# Reading a nanobody interface on RsfS

The target is ribosomal silencing factor RsfS from Clostridia, possibly a single domain of it. The site spans a strand surface, nearby loops and a helical patch rich in aromatic side chains. All structures and outcomes here come from computation, with no experimental measurement.

Target sequence: MNAQETARYICEALLERKGKEIDVLHVEHLTSLTEYFVICTATSTTQVKALADSVEYHLKYDHDITPHHIEGFESSTWILLDYGSVLVHVFVPEARKFYNLENLWKDGTPISLKELGVQDEEVQ

Starting nanobody: QVQLVESGGGSVQAGGSLRLSCAASGYLDDSYIVGWFRQAPGKEREGVAALRVANGSTYYADSVKGRFTVSLDNAKNTVYLQMNSLKPEDTALYYCAALDLNELGSGGGDIYQYWGQGTQVTVSA

Here is the predicted structure of the unmutated complex.
Amino acid sequence: MNAQETARYICEALLERKGKEIDVLHVEHLTSLTEYFVICTATSTTQVKALADSVEYHLKYDHDITPHHIEGFESSTWILLDYGSVLVHVFVPEARKFYNLENLWKDGTPISLKELGVQDEEVQ
Amino acid sequence: QVQLVESGGGSVQAGGSLRLSCAASGYLDDSYIVGWFRQAPGKEREGVAALRVANGSTYYADSVKGRFTVSLDNAKNTVYLQMNSLKPEDTALYYCAALDLNELGSGGGDIYQYWGQGTQVTVSA
């Protein structure tokens, strides 16, 4: 399973549970940490958990992909799912603004959901 | 490797103030965020405040906004949590933690990778 396919499946699971502001960054040229970041906004800590659960569930049962670990803190204001070649971040809005991972990795290459092969639903 | 040591905990009456310190061993470069967390008995650990070393920006839990202030003294490699207008519900074991943004995914269940041992804060009515 290549990293871009993994990122696509993640975005599909996020969209199923109404994840917002989904950004995908290709960062392989900048760091050895991972190949892709997938960053998503939830409206509440309950939705952060629901989005993370959706990603884990669908990747495992639909695609036979399991994460290395899942990390969370601050009553689930940010959950991180580590798939190795893809790091998934689900934030409430204020945490996303503070941690601002997009700006830290702004030299990454943005990948549209359409380029990943995800249908155009809420975000282009 | 970063080691963190908290100090400044204690007992105080409601309405009082305390200042917690988190002394870091080693240099906290611009990739670090330092956070304060707390855990009351029988509750999950919760984030209280965080500070980004690179630019000094801060983040606060809603329950402490306007009462708590996090700051950094780069010369002493120390992060402070100034706690004003303390309430009995602020009673908890307070932890300092550090996150290296270059090491995301290595936190072992928590996103922050380095943790102090904690300092107790008790606020009586």

Numbering runs sequentially along each chain, without an antibody scheme. Initially, the nanobody's CDR1 and CDR2 meet the region around target Phe98, while CDR3 reaches from target Leu104 across Trp78 to Glu71 and Gly72. Every replacement is in the nanobody, and each variant is compared with the parent sequence, the best design so far.

## 1. How does D110L in CDR3 fare?

It ranks far worse. Asp110 only grazes target Glu71 and Gly72, and leucine grazes Glu71, yet the backbone hydrogen bonds from binder Gly107 to Glu71 and from binder Gly109 to Gly72 disappear. Aspartate may help shape the loop.

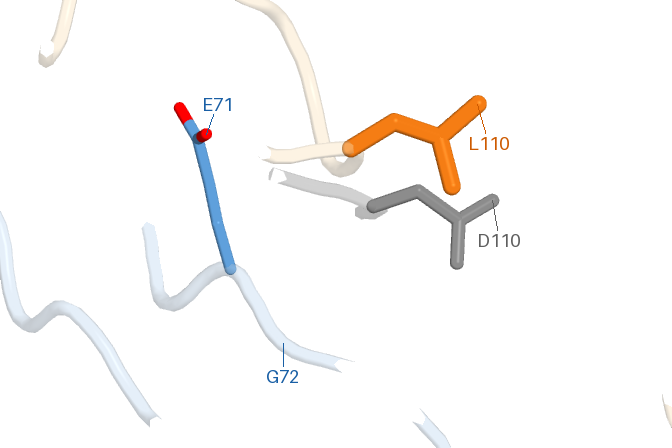
D110L beside target Glu71 and Gly72, with the old side chain gray, the new one orange and target residues blue. These views use one predicted model apiece and draw its polar contacts as dashes; the text counts only contacts that most of the models share.

## 2. What does G109N do?

This CDR3 variant ranks worse. Gly109's backbone bond to target Gly72 gives way to a faint contact with Glu71. Binder Gly107 also loses its bond to Glu71, and binder Arg52 its bond to target Phe98, suggesting that asparagine unsettles the fit in this background.

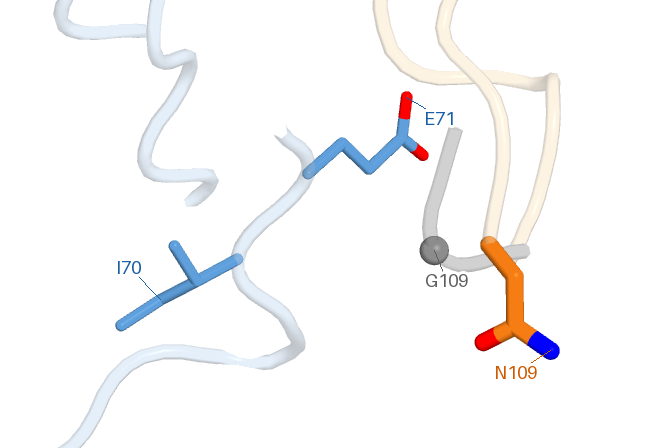
G109N near target Ile70 and Glu71.

## 3. What follows from L101F/G105V/G107A?

The result ranks far worse. These CDR3 residues previously packed against target Leu104, skimmed the strand surface and bonded to target Glu71, respectively. None now holds a steady contact, the pose shifts, and binder Gly109 loses its bond to target Gly72. Added bulk may distort the loop, though no single replacement can be blamed.

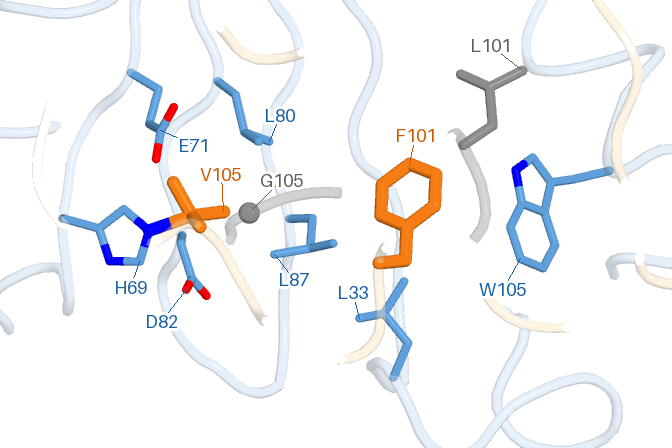
G105V and L101F among target Leu33, His69, Glu71 and Trp105.

## 4. How does N102Q/S106R compare?

The pair ranks better and becomes the parent sequence. In CDR3, Asn102 brushes target Leu33 and Trp105, whereas glutamine brushes only Leu33. Ser106 grazes target Glu71, and arginine also reaches Leu33. Framework Glu44 approaches the like-charged target Glu74. These contacts do not explain the gain.

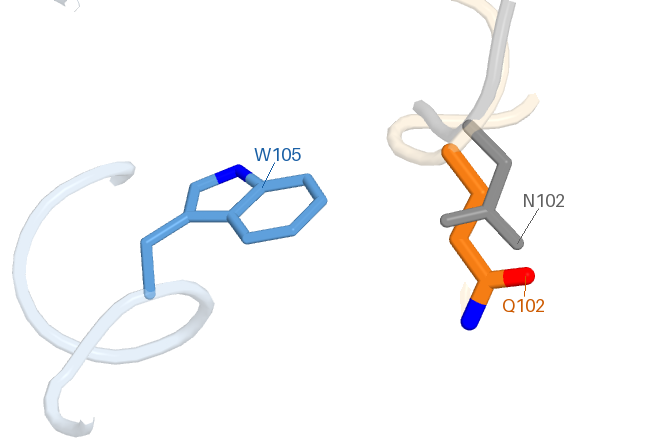
N102Q beside target Trp105.

## 5. What happens with the reversion R106S?

It ranks far worse. Serine loses arginine's light contacts with target Leu33 and Glu71, although binder Gln102 now packs against target Trp105. Arg106 therefore matters in this background, perhaps because its positive charge suits the acidic surroundings.

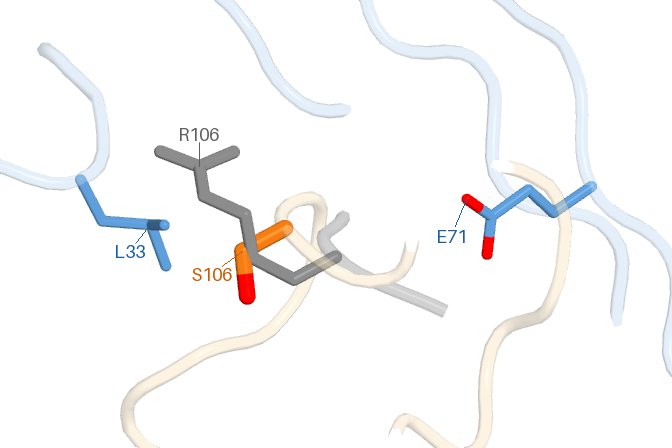
R106S near target Leu33 and Glu71.

## 6. Where does L101M/G109V stand?

This variant ranks worse. Methionine extends the packing from target Leu104 to target Tyr99 and Leu101. However, Gly109's light contacts along target Ile70 to Gly72 shrink to Glu71 alone with valine, and binder Gly107 loses its bond there. Loop disruption may outweigh the extra packing.

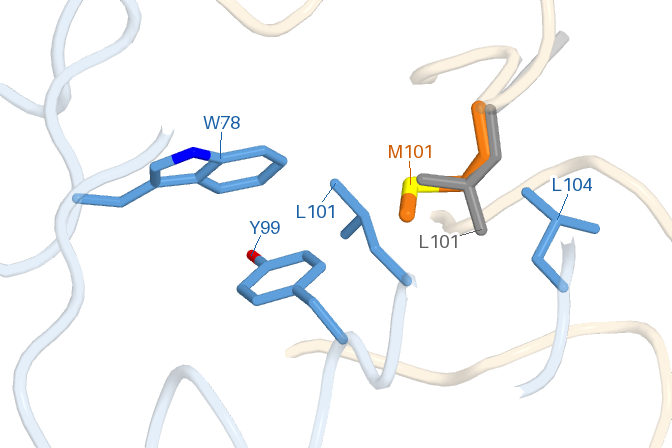
L101M among target Trp78, Tyr99, Leu101 and Leu104.

## 7. What is the effect of G109Y?

Tyrosine ranks worse. It grazes only target Glu71, where glycine also brushed Ile70 and Gly72. The ring apparently finds no useful surface.

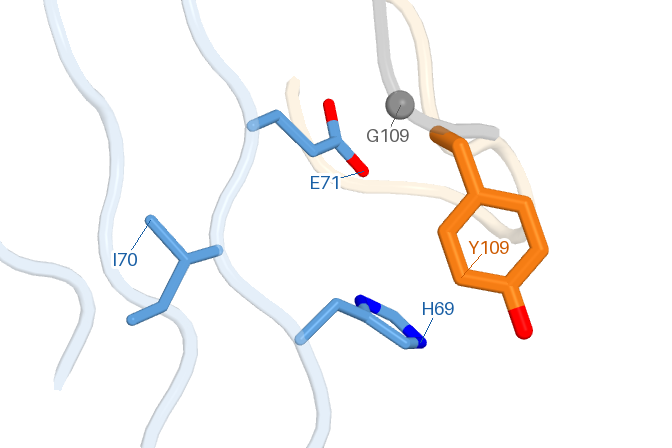
G109Y beside target His69, Ile70 and Glu71.

## 8. How does L101R turn out?

It ranks better and is carried forward. Leucine packed against target Leu104. Arginine keeps that contact, adds target Leu101, hydrogen-bonds to the backbone of target Tyr99 and Asn100, and bonds through its own backbone to target Trp105. Binder Arg52 trades its Tyr99 bond for packing against Asn100. Arginine's hydrocarbon stem and polar tip seem suited to a hydrophobic patch edged by exposed backbone.

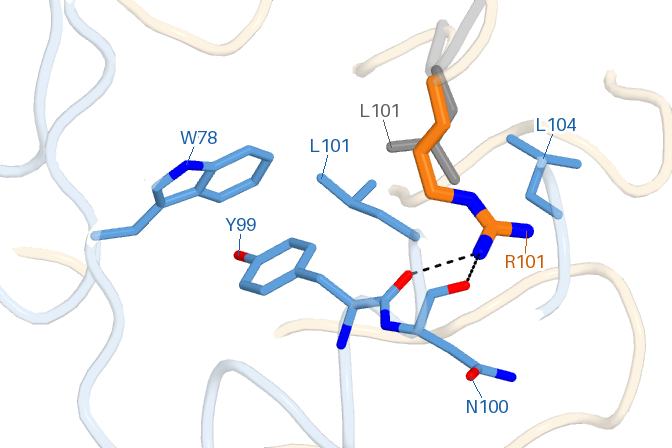
L101R among target Tyr99, Asn100, Leu101 and Leu104.

## 9. What comes of I33P/R106I/I111S?

The combination ranks far worse, with no reliable binding pose predicted. In the parent sequence, CDR1's Ile33 rests against target Phe98 and Tyr99, Arg106 against target Leu33, and CDR3's Ile111 against target Glu71, Gly72, Trp78 and Leu80. Any of the replacements could remove needed support.

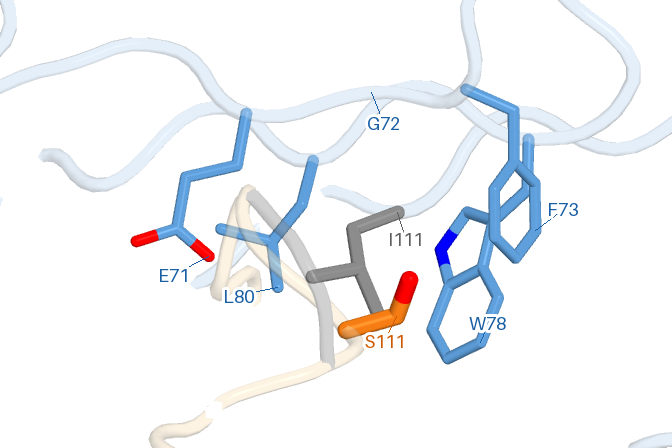
I111S laid onto the earlier pose near target Glu71, Trp78 and Leu80.

## 10. How does R106F/G108K perform?

It ranks far worse, and the complex cannot be modelled with confidence. Arg106 had packed against target Leu33, and Gly108's backbone had bonded to target Glu71. Losing arginine or crowding the glycine-rich turn could each be responsible.

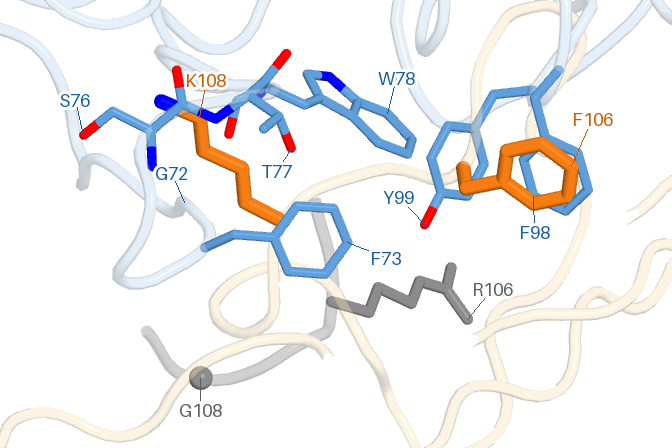
R106F and G108K laid onto the earlier pose, with target Gly72, Phe73 and Trp78.

## 11. What does S31N/S57N/G107D change?

This variant ranks far worse. CDR1 position 31 still grazes target Leu104, but CDR2 position 57 loosens against target Phe98, and Asp107 loses glycine's bond to target Glu71. Binder Gly105's bond to target His69 and binder Arg52's packing against target Asn100 also vanish. Repulsion between aspartate and Glu71 is one possible cause.

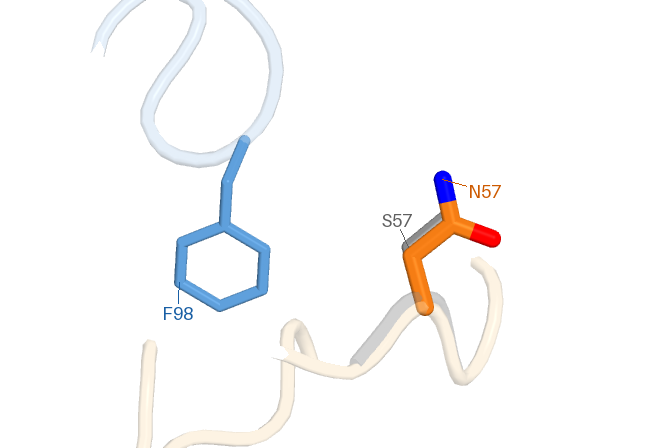
S57N beside target Phe98.

## 12. Where does N55D/S57G/G109N land?

It ranks better, giving a new parent sequence. CDR2 position 55 has no steady contact before or after, and Gly57 only skims target Phe98, where serine packed. Asn109 turns glycine's light contact with target Gly72 into a backbone hydrogen bond. Binder Ser31 settles against target Leu104, while binder Arg52 leaves target Asn100. G109N alone ranked worse in an earlier background, so context appears to matter, and credit stays with the combination.

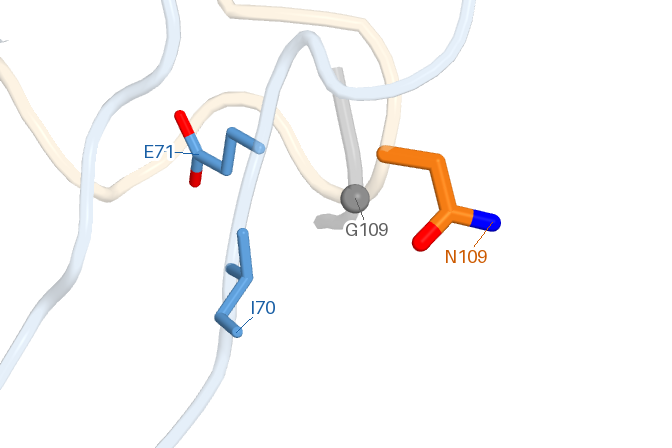
G109N near target Ile70 and Glu71.

## 13. What about S31A/G107Q?

The pair ranks far worse. Alanine loosens serine's packing against target Leu104, and glutamine loses glycine's bond to target Glu71. Backbone bonds from binder Arg101, Gly105 and Asn109 to target Trp105, His69 and Gly72 also go. Neutral glutamine thus fares like aspartate and alanine at 107, suggesting a need for glycine, although each came with other replacements.

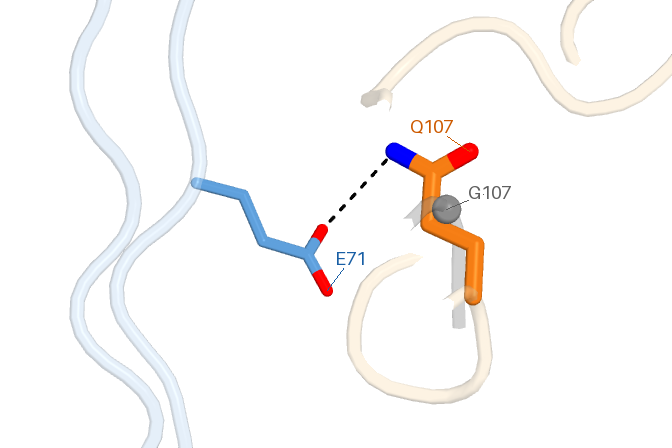
G107Q beside target Glu71.

## 14. How does I111M/Y112W rank?

This CDR3 variant ranks worse. Methionine keeps isoleucine's packing against target Glu71, Gly72 and Trp78, adds Ile79 and Leu80, and forms a backbone bond to Glu71. Tryptophan still packs against target Tyr99 but loses tyrosine's hydrogen bond.

Binder Gln102 gains packing against target Leu104, while binder Ser31 loses it, binder Leu99 leaves target Tyr99, and binder Arg101 loses its bond to target Trp105. The losses may outweigh the gains.

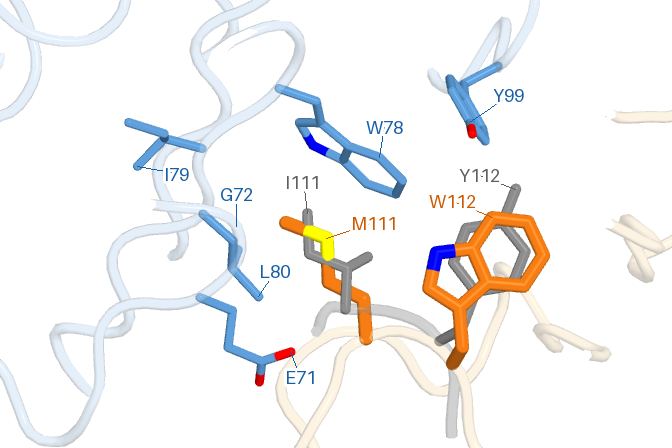
I111M and Y112W near target Glu71, Trp78, Leu80 and Tyr99.

## 15. What results from R101F/Q102D/N109G?

The variant ranks far worse. Phenylalanine packs against target Tyr99, Leu101 and Leu104 but lacks arginine's bonds to Tyr99 and Trp105. Asp102 gives up glutamine's packing against Trp105 and only brushes target Leu33. Gly109 keeps the bond to target Gly72.

Binder Leu104 moves from target Leu101 to Leu80, and binder Ser31 loses its packing against target Leu104. The lost hydrogen bonds are a plausible cause, though not an isolated one.

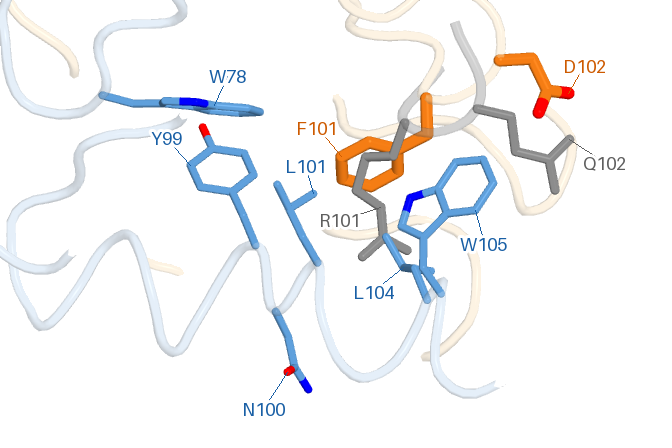
R101F and Q102D near target Tyr99, Leu101, Leu104 and Trp105.

## 16. What does I33F bring?

It ranks far worse, yielding no dependable pose. Isoleucine fits against target Phe98 and Tyr99, and a rigid, larger ring probably overfills that space.

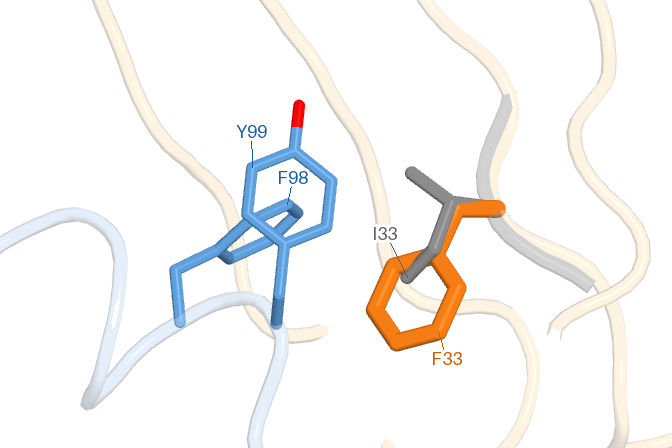
I33F laid onto the earlier pose beside target Phe98 and Tyr99.

## What the target favors

The best design is variant 12, carrying N55D/S57G/L101R/N102Q/S106R/G109N. It ranks far better than the start, and its interface is confidently predicted.

Final nanobody: QVQLVESGGGSVQAGGSLRLSCAASGYLDDSYIVGWFRQAPGKEREGVAALRVADGGTYYADSVKGRFTVSLDNAKNTVYLQMNSLKPEDTALYYCAALDRQELGRGGNDIYQYWGQGTQVTVSA

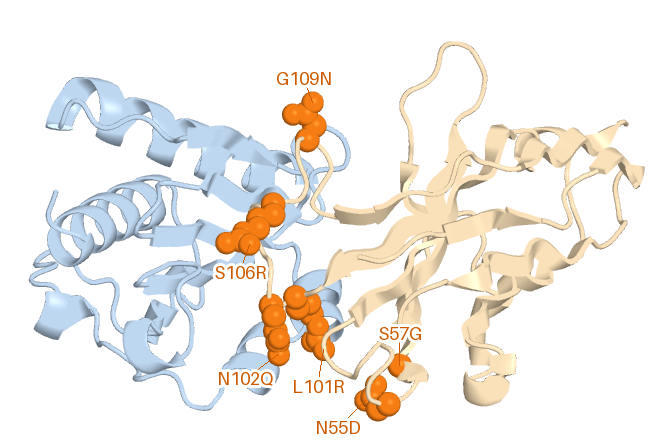
The final complex, with the target pale blue, the nanobody pale orange and side chains that differ from the start as orange spheres.

The predictions favor closely fitted packing around target Phe98, Tyr99 and Trp78. Binder Ile33, Ala50, Arg52 and Tyr59 surround Phe98, binder Tyr112 hydrogen-bonds to Tyr99, and binder Leu99, Leu104 and Ile111 cover Trp78 with aliphatic side chains. Framework Lys65 adds a salt bridge to target Glu94.

They also favor arginine at binder 101, where it combines packing with hydrogen bonding, and at 106, near target Leu33 and Glu71. Along target His69, Glu71 and Gly72, the binder works through its backbone, with glycines at 105, 107 and 108 and, depending on context, glycine or asparagine at 109.

The predictions argue against an aromatic ring at binder 33, side chains on those conserved glycines, bulky hydrophobic residues at 109 and leucine in place of Asp110. Extra packing tends not to pay when hydrogen bonds are lost along with it.